# Fitting a nanobody to a BrnT family toxin

The surface this nanobody covers, on a bacterial BrnT family toxin, takes in a loop running into a strand, a neighbouring tryptophan and the end of a helix.

Target: MHWTWDPAKAEANRQKHGVSFPLAALVFEDPLHLSVPDPHLDSDRWRTIGLVGPVHLFVVHTGPEDAAPGEPVGRIISARRATAHERRAYEAGTL

Starting nanobody: EVQLVESGGGLVQPGGSLRLSCAASGFTLGDNDMSWVRQAPGKGLEWVAVIRGKSGTIDYVDSVKGRFTISRDNAKKSLYLQMNSLRAEDTAVYYCARRIYYGSSGYATGFVRGQGTLVTVSS

Predicted structure:
């Protein structure tokens, strides 16, 4: 899968949360990552929690969706460290 | 009702072997991505291995490659983990896990796991 983002938003997110979007994209390599629809915007956004190294990240994104021809494409909107509550939900397997 | 029951754990010396089993019910094992995950004392969950339902594609965390083998028997509704060349770092409760997907979307929203089986590797 292929990830895109707005470079200005990526830099703002890194300054605010200490998480780069290239790092956030690695959340999808966690075989245990969990995704749910973002309930706040009636949109195509998803909330994903996954483990990158020792840290659980919380990533808001669209996609990835299949695009023929080629790899599925997604867009990273924001990323931060997961809260304690979110980490417990991840470990319980229920968001 | 989906149920997963792990077994086969025990105490073993470093370099030893164990074979873990997971009895699955309430779903078609071969249609689901199935994983082994583990939790060492005082640590978070670590993914160990996966066998994907459709493709049968297998993958492992790097620390167990060449030592652990995941397999399944769909007719017996069983998932297995053969663990060889065990190390103290492999000490953990091992769980088999089935991913839960949001509708038909391909997005995993959760997982179900059993009670776990304890593996202790001690010199």
């Amino acid at each position: 899968m292929h990830w895109t983002w707005d470079p200005a938003k990526a830099e703002a997110n890194r300054q605010k949360h200490g998480v780069s979007f290239p790092l956030a994209a690695l959340v999808f390599e966690d075989p245990l990552h969990l995704s749910v629809p973002d309930p706040h915007l009636d949109s195509d956004r998803w909330r994903t929690i996954g483990l990158v190294g020792p840290v659980h990240l919380f990533v808001v994104h669209t996609g990835p969706e299949d695009a023929a021809p080629g790899e599925p494409v997604g867009r990273i909107i924001s990323a931060r460290r997961a809260t304690a509550h979110e980490r417990r939900a991840y470990e319980a397997g229920t968001l | 009702e989906v149920q997963l029951v792990e077994s086969g754990g025990g105490l073993v010396q470093p370099g030893g072997s164990l074979r873990l089993s997971c009895a699955a019910s309430g779903f078609t094992l071969g249609d689901n991505d199935m994983s082994w995950v583990r939790q060492a004392p005082g640590k978070g969950l670590e993914w160990v291995a996966v066998i994907r339902g459709k493709s049968g594609t297998i993958d492992y965390v790097d620390s167990v490659k060449g030592r652990f083998t995941i397999s399944r028997d769909n007719a017996k509704k069983s998932l297995y983990l053969q663990m060889n060349s065990l190390r103290a770092e492999d000490t953990a409760v091992y769980y088999c896990a089935r991913r839960i997907y949001y509708g038909s979307s391909g997005y995993a929203t959760g997982f179900v796991r059993g009670q776990g089986t304890l593996v202790t590797v001690s010199s």

The structures here are computed, so read every binding effect as a prediction, not a measurement. Numbering is sequential along each chain. Each trial makes swaps in the current lead, the best nanobody so far.

## The CDR3 loop

Trial 1 makes R99Y, S105D and F111G in CDR3. R99 hydrogen-bonds to the backbone of target P31 and H33, S105 grazes target W46, and F111 rests on target A92 and G93. Are these swaps likely to harm binding?

Prediction: Yes, likely very harmful. No reliable pose emerges. Losing the arginine's bonds or the phenylalanine's ring could be responsible.

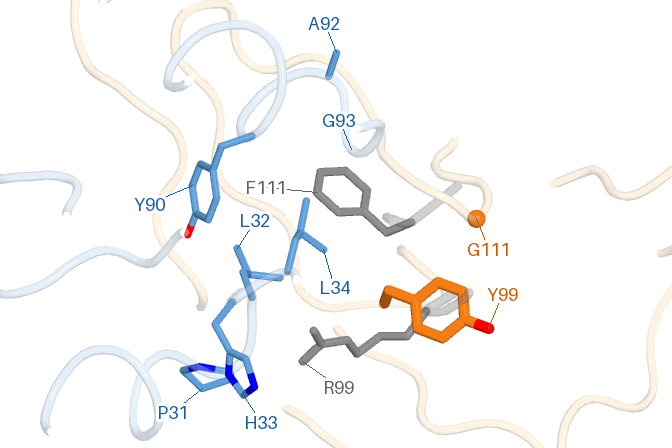
F111G and R99Y overlaid on the earlier pose near target P31, H33 and G93, with old side chains gray, new ones orange and target residues blue. These views use one predicted model apiece and draw its polar contacts as dashes; the text goes by what most predictions agree on, which may be fewer bonds.

Trial 2 combines R99Q, Y102L and S105M. Besides bonded R99 and peripheral S105, this replaces a CDR3 ring lying against target P37 and W46. Does the target gain a stronger partner?

Prediction: No, a weaker one is expected. The binder's placement is uncertain; glutamine may fail to reproduce arginine's bonds.

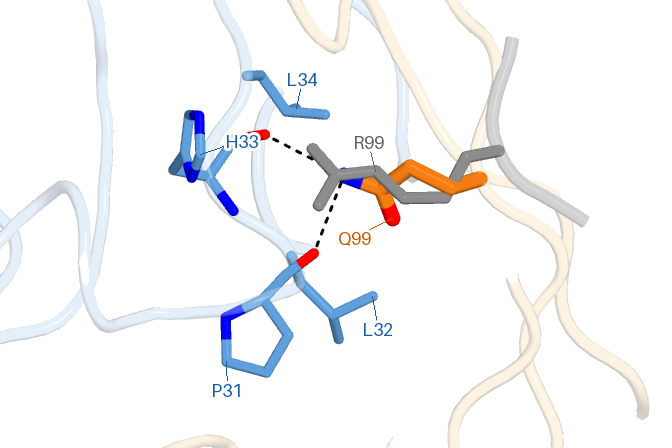
R99Q beside target P31, L32 and H33.

Trial 3 pairs I100Y with Y107L in CDR3. I100 has no steady contact, while Y107 meets target S35, W46 and G63, bonding to the G63 backbone. Would you expect this to destabilise the complex?

Prediction: No, it is likely stabilised, and this becomes the current lead. L107 keeps target S35 and W46 and trades G63 for F28, H61 and P64. Binder A108 gains a backbone bond to target H33, while Y102 leaves target P37. Leucine may fit this largely nonpolar patch better, though Y100, still without steady contact, could help indirectly.

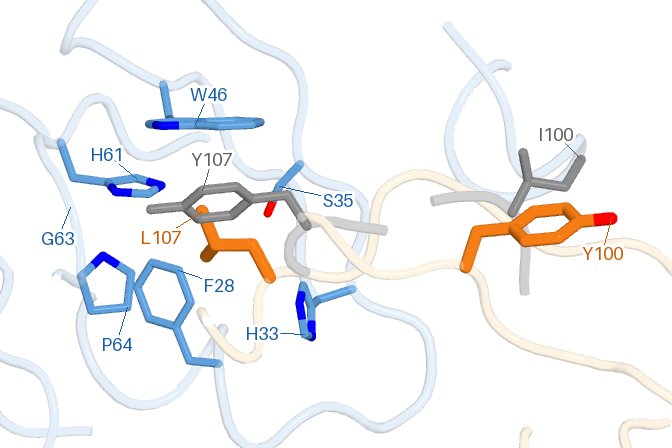
Y107L and I100Y with target F28, W46, H61 and P64.

## Around the target's W46

Trial 4 makes T109N and F111Y in CDR3. T109 leans on target W46, and F111 shares a backbone bond with target G93. Is this likely to hurt binding?

Prediction: Yes, likely severely. The model cannot place the binder confidently, leaving either swap a suspect.

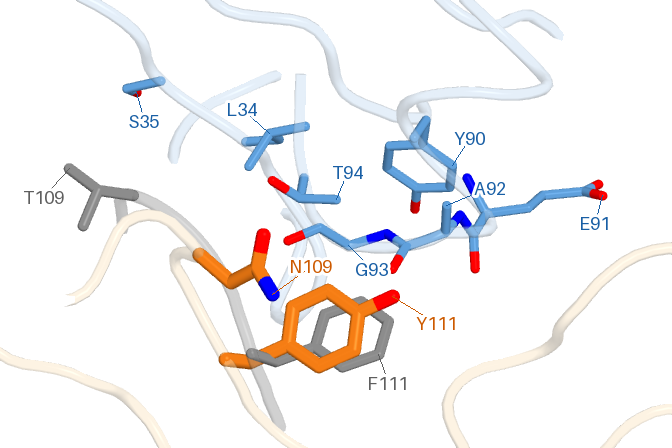
F111Y and T109N on the earlier pose, near target S35, Y90 and G93.

Trial 5 couples L107R with T109N. Both old residues touch target W46, and L107 also reaches target F28 and P64. Could you check whether this makes a stronger partner?

Prediction: No, a much weaker one is predicted, with no dependable pose. The recurrence of T109N suggests asparagine is a poor substitute for branched, hydroxyl-bearing threonine, but does not prove it.

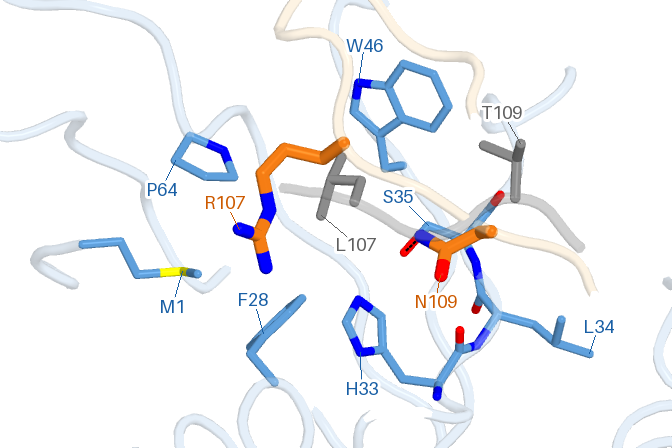
L107R and T109N beside target F28, S35 and W46.

Trial 6 brings R99Y, Y102M and F111R. The old residues meet the target at P31–H33, W46 and A92–G93, respectively. Would you expect a less stable complex?

Prediction: Yes, likely far less stable. The new contacts are unresolved. Tyrosine lacks arginine's array of hydrogen-bond donors, and removing the aromatic rings may cost packing.

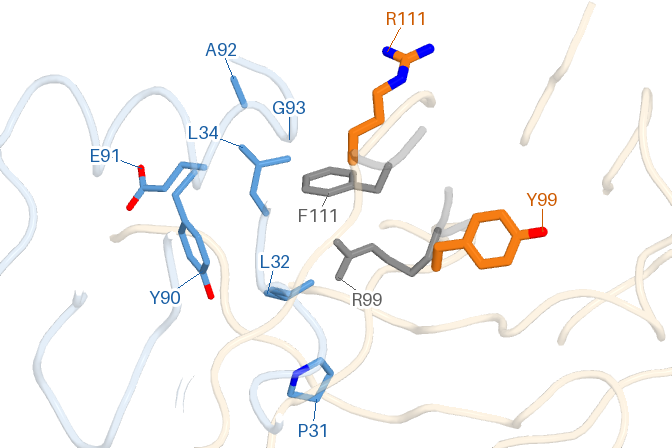
F111R and R99Y on the earlier pose, near target L32, Y90 and G93.

Trial 7 makes S104R and L107H in CDR3. S104 only brushes target D66, whereas L107 nestles against target F28 and W46. Is binding likely to suffer?

Prediction: Yes, likely badly. No trustworthy pose supports a salt bridge to target D66, and histidine may fit leucine's site poorly.

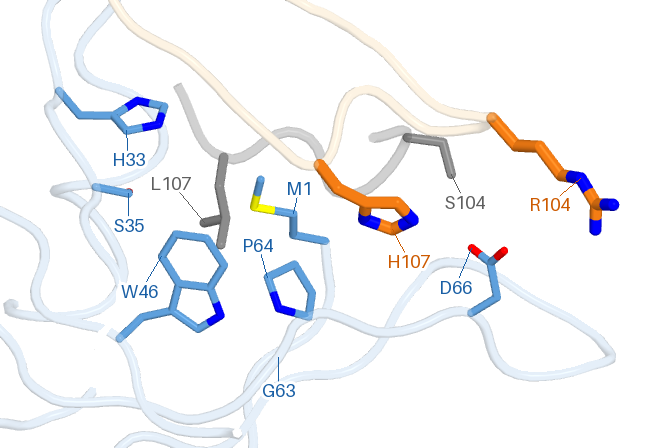
L107H and S104R on the earlier pose, near target W46, P64 and D66.

Trial 8 introduces S105I and T109W. S105 skims target M1 and P64, and T109 sits against target W46. Does the target get a stronger partner?

Prediction: No, a far weaker one is expected. The pose is unsettled; tryptophan may be too bulky for threonine's space.

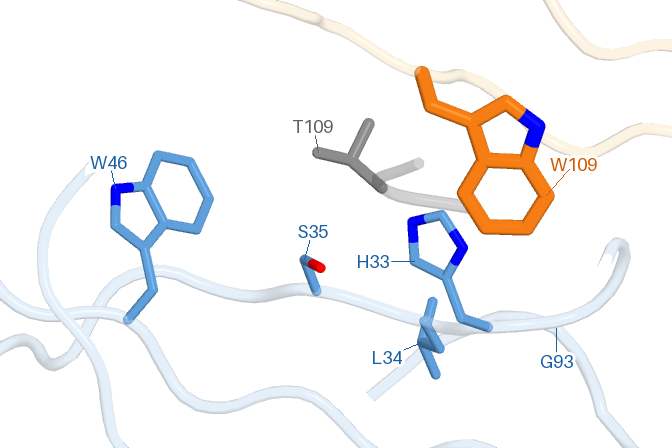
T109W on the earlier pose, near target H33, S35 and W46.

## CDR3 along the target's backbone

Trial 9 makes R99K and G110A in CDR3. R99 bonds to the target's P31 and H33 backbone, and G110 lightly touches target L34 and G93. Would these swaps destabilise the complex?

Prediction: Yes, likely greatly, and no clear pose remains. Even conservative swaps may matter: lysine lacks arginine's flat bonding group, and alanine restricts the backbone more than glycine.

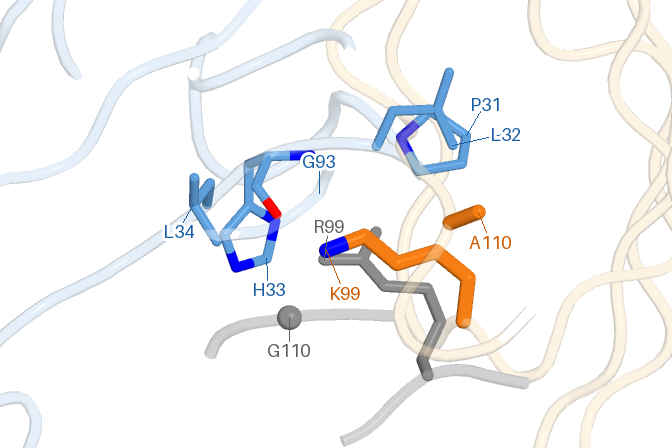
R99K and G110A on the earlier pose, near target P31, H33 and G93.

Trial 10 changes consecutive CDR3 residues with S105E, G106L and L107H. S105 and G106 graze target M1, while L107 lies against target F28 and W46. Is this likely to be harmful?

Prediction: Yes, likely very harmful. With no reliable contacts to inspect, lost glycine flexibility and the recurring histidine are only possible causes.

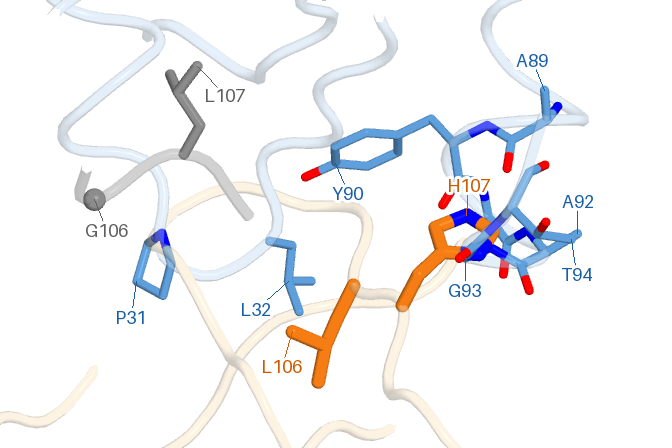
L107H and G106L on the earlier pose, with target P31, L32 and Y90.

Trial 11 combines L107Y, A108Q and F111K in CDR3. L107 contacts target W46, A108's backbone bonds to target H33 and S35, and F111 covers target A92 and G93. Is the result a stronger partner?

Prediction: No, a much weaker one is predicted. Its placement is unclear. Glutamine might crowd the backbone pairing, and lysine cannot reproduce a ring's flat surface.

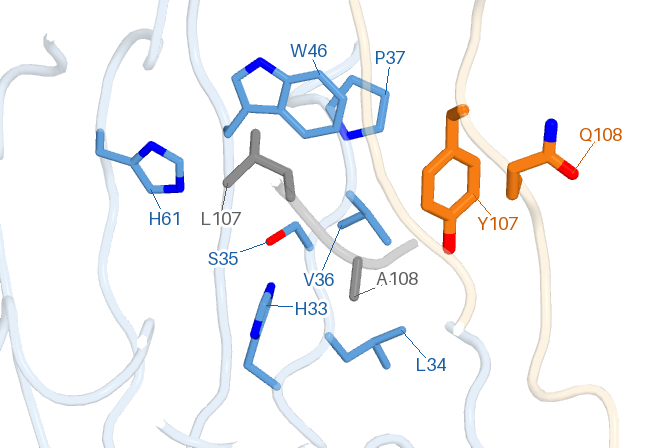
L107Y and A108Q on the earlier pose, near target H33, S35 and W46.

Trial 12 makes K54E in CDR2, plus Y100R and L107Y. Of the old residues, only L107 steadily touches the target, around F28 and W46. Would you expect the complex to lose stability?

Prediction: Yes, likely a great deal. No convincing pose explains why, though this removes both residues introduced in trial 3.

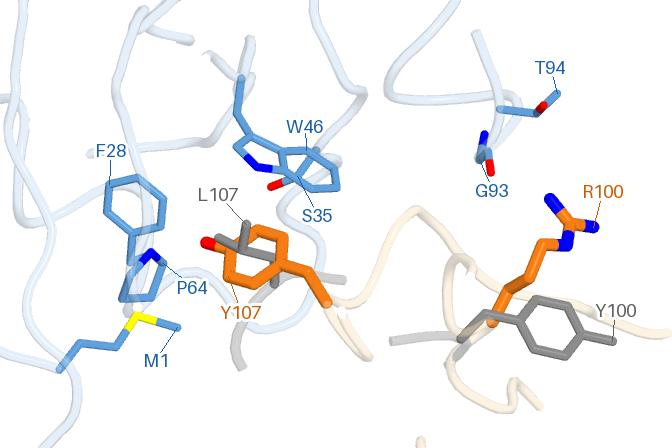
L107Y and Y100R on the earlier pose, near target F28, W46 and T94.

Trial 13 pairs R99K with A108D. Both old residues hydrogen-bond to target H33, and A108 also pairs with the backbone of target S35. Are the swaps likely to impair binding?

Prediction: Yes, likely sharply. The binder finds no assured position. Aspartate may bury an unpaired charge against the strand, adding to any cost of losing arginine.

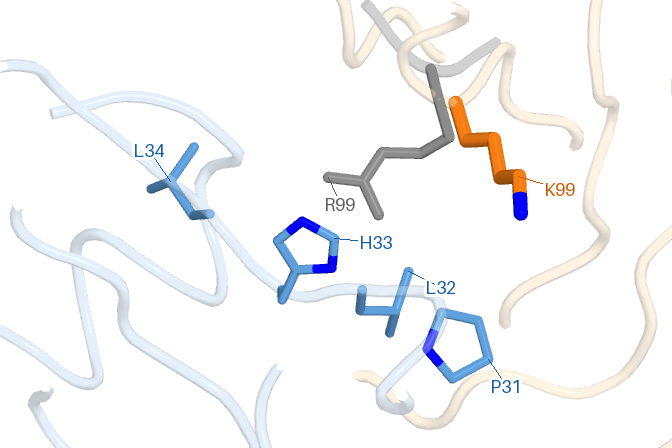
R99K on the earlier pose, near target P31, L32 and H33.

Trial 14 makes R99K, Y102F and T109S. R99 grips the target's P31–H33 loop, while Y102 and T109 touch target W46. Could this give the target a stronger partner?

Prediction: No, a weaker one is expected. In a shifted pose, K99 keeps the backbone bonds and S109 bonds to target H33 and S35. However, F102 merely brushes target V36, L107 loses target F28 and S35, and framework W47 loses target L32. That lost packing may outweigh the new bonds and fresh contacts around target P31 and L32.

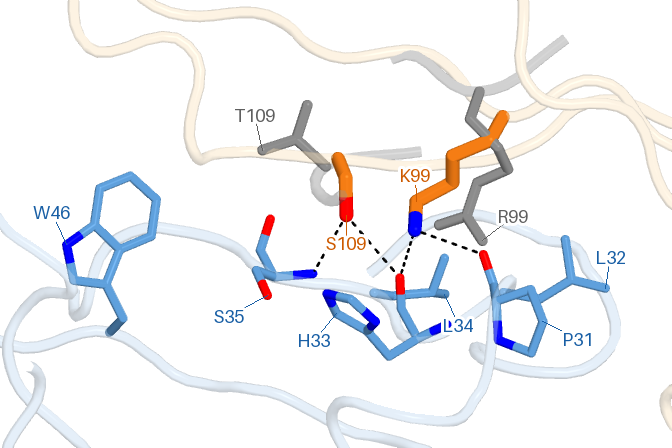
R99K and T109S beside target P31, H33 and S35.

## The target's P31–L32 patch and helix end

Trial 15 combines S35I in CDR1 with L107R and F111Y. Binder S35 has no steady contact, L107 occupies the patch around target W46, and F111 rests on target A92 and G93. Would you expect this to destabilise the complex?

Prediction: No, it is likely greatly stabilised, and this becomes the current lead. The pose shifts. I35 packs against target P31 and L32, a natural match of nonpolar surfaces. R107 lies against target W46 and bonds to the G63 backbone. Y111 contacts target L32, L34 and G93 and bonds to the Y90 and E91 backbone, plausibly through its added hydroxyl.

Elsewhere, binder V50 reaches target P31, and R99 and T109 gain bonds to target H33. Binder A108 loses its bond there, and Y102 leaves target W46. No swap earns sole credit. L107R and F111Y each fare poorly alongside T109N, suggesting either that asparagine is the problem or that they need this combination.

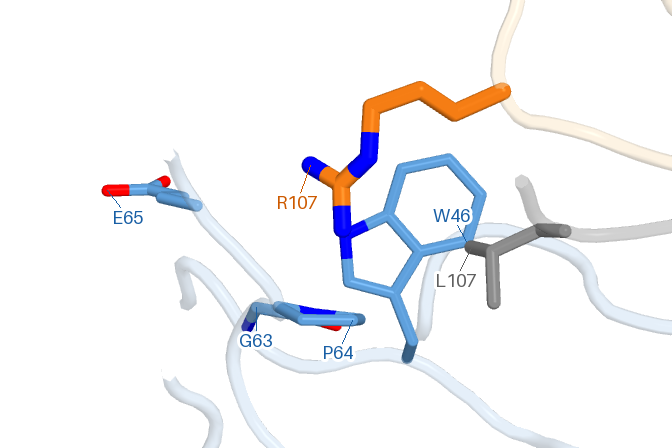
L107R near target W46, G63 and P64, with the old binder overlaid on the new pose.

Trial 16 makes I35T and Y111V. Both old residues touch target L32, and Y111 also bonds to the target's helix end. Is this likely to harm binding?

Prediction: Yes, likely severely. The pose is uncertain. Threonine offers less nonpolar surface, and valine lacks tyrosine's reach and hydroxyl; either could explain the loss.

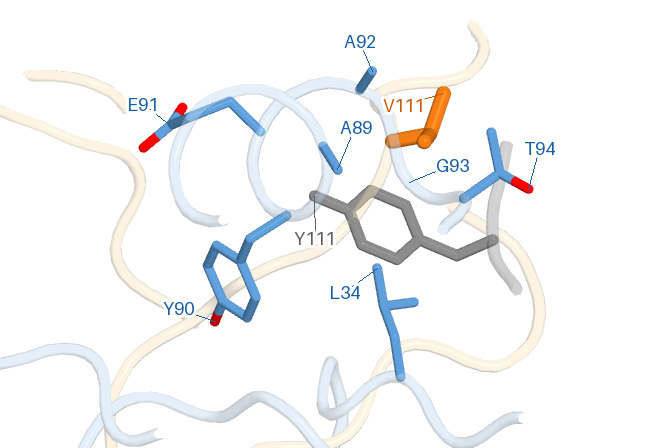
Y111V on the earlier pose, near target L34, Y90 and E91.

Trial 17 brings I35D, V50W and S105Y. I35 and CDR2's V50 press on target P31, while S105 grazes target W46. Does this make a stronger partner?

Prediction: No, a far weaker one is predicted, without a dependable pose. The nonpolar patch probably disfavours aspartate's charge, and tryptophan may overfill it.

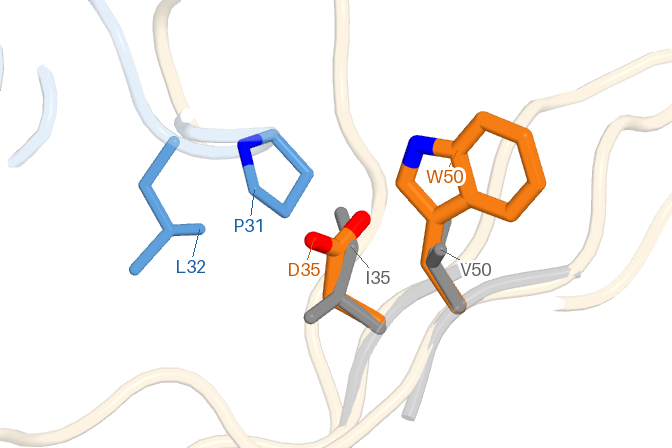
I35D and V50W on the earlier pose, beside target P31 and L32.

## The target's strands at S35 and W46

Trial 18 restores starting residues with Y100I and R107Y. Y100 only skims target G93 and T94, while R107 engages target W46 and G63. Would you expect a destabilised complex?

Prediction: Yes, likely strongly destabilised. I100 makes no steady contact, and Y107 still engages target W46 and G63. Binder Y102 regains its packing and A108 pairs with target S35, but T109 loses its own backbone pairing there, and R99 and T109 each lose a bond to target H33. The rearranged bonding may outweigh the added packing.

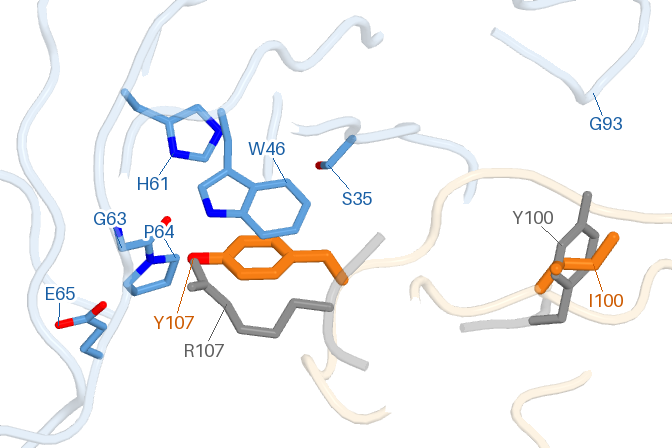
R107Y and Y100I with target S35, W46, G63 and G93.

Trial 19 makes R99Y, S105E and T109V. R99 bonds to target P31 and H33, S105 brushes target W46, and T109 bonds to the backbone of target H33 and S35. Is binding likely to be harmed?

Prediction: Yes, likely greatly. No reliable pose results. Valine keeps threonine's shape without its hydroxyl, so lost hydrogen bonds at 109, 99 or both are a plausible cause.

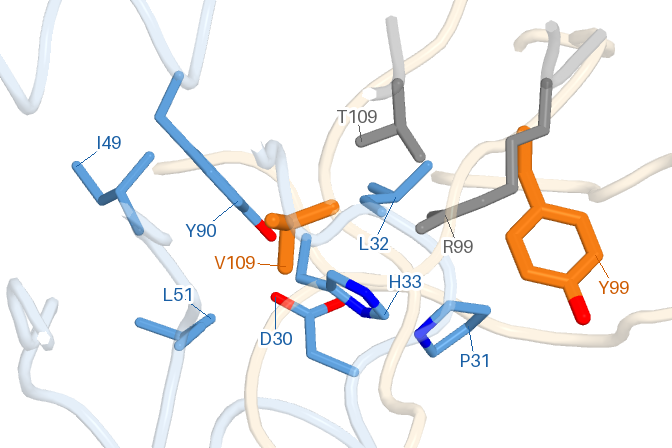
R99Y and T109V on the earlier pose, near target P31, L32 and H33.

## What this target wants from a binder

The best design comes from trial 15. It carries S35I, I100Y, Y107R and F111Y relative to the start and is predicted to bind far better, with a confidently modelled interface.

Final nanobody: EVQLVESGGGLVQPGGSLRLSCAASGFTLGDNDMIWVRQAPGKGLEWVAVIRGKSGTIDYVDSVKGRFTISRDNAKKSLYLQMNSLRAEDTAVYYCARRYYYGSSGRATGYVRGQGTLVTVSS

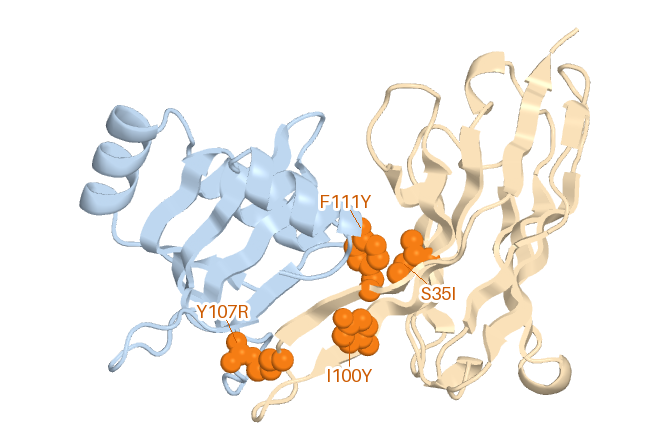
The final complex, with the target pale blue, the binder pale orange and side chains that differ from the start as orange spheres.

The predictions favor a nonpolar cover for the target's P31–L32 patch, supplied by binder I35, V37, W47 and V50. Around it, they favor hydrogen bonds to the target's backbone: arginine at 99 for P31 and H33, threonine at 109 for H33 and S35, tyrosine at 111 for Y90, E91 and G93, and framework arginine at 113 for E91.

At binder position 107, leucine or arginine can lie against target W46, depending on the surrounding swaps. Tyrosine at 100 accompanies both, though its contacts do not explain a benefit.

The predictions disfavor designs that replace binder R99 or T109, put threonine or aspartate at 35, place histidine at 107 or remove the ring at 111. Because every trial changes several residues, these preferences are best read as advice about combinations.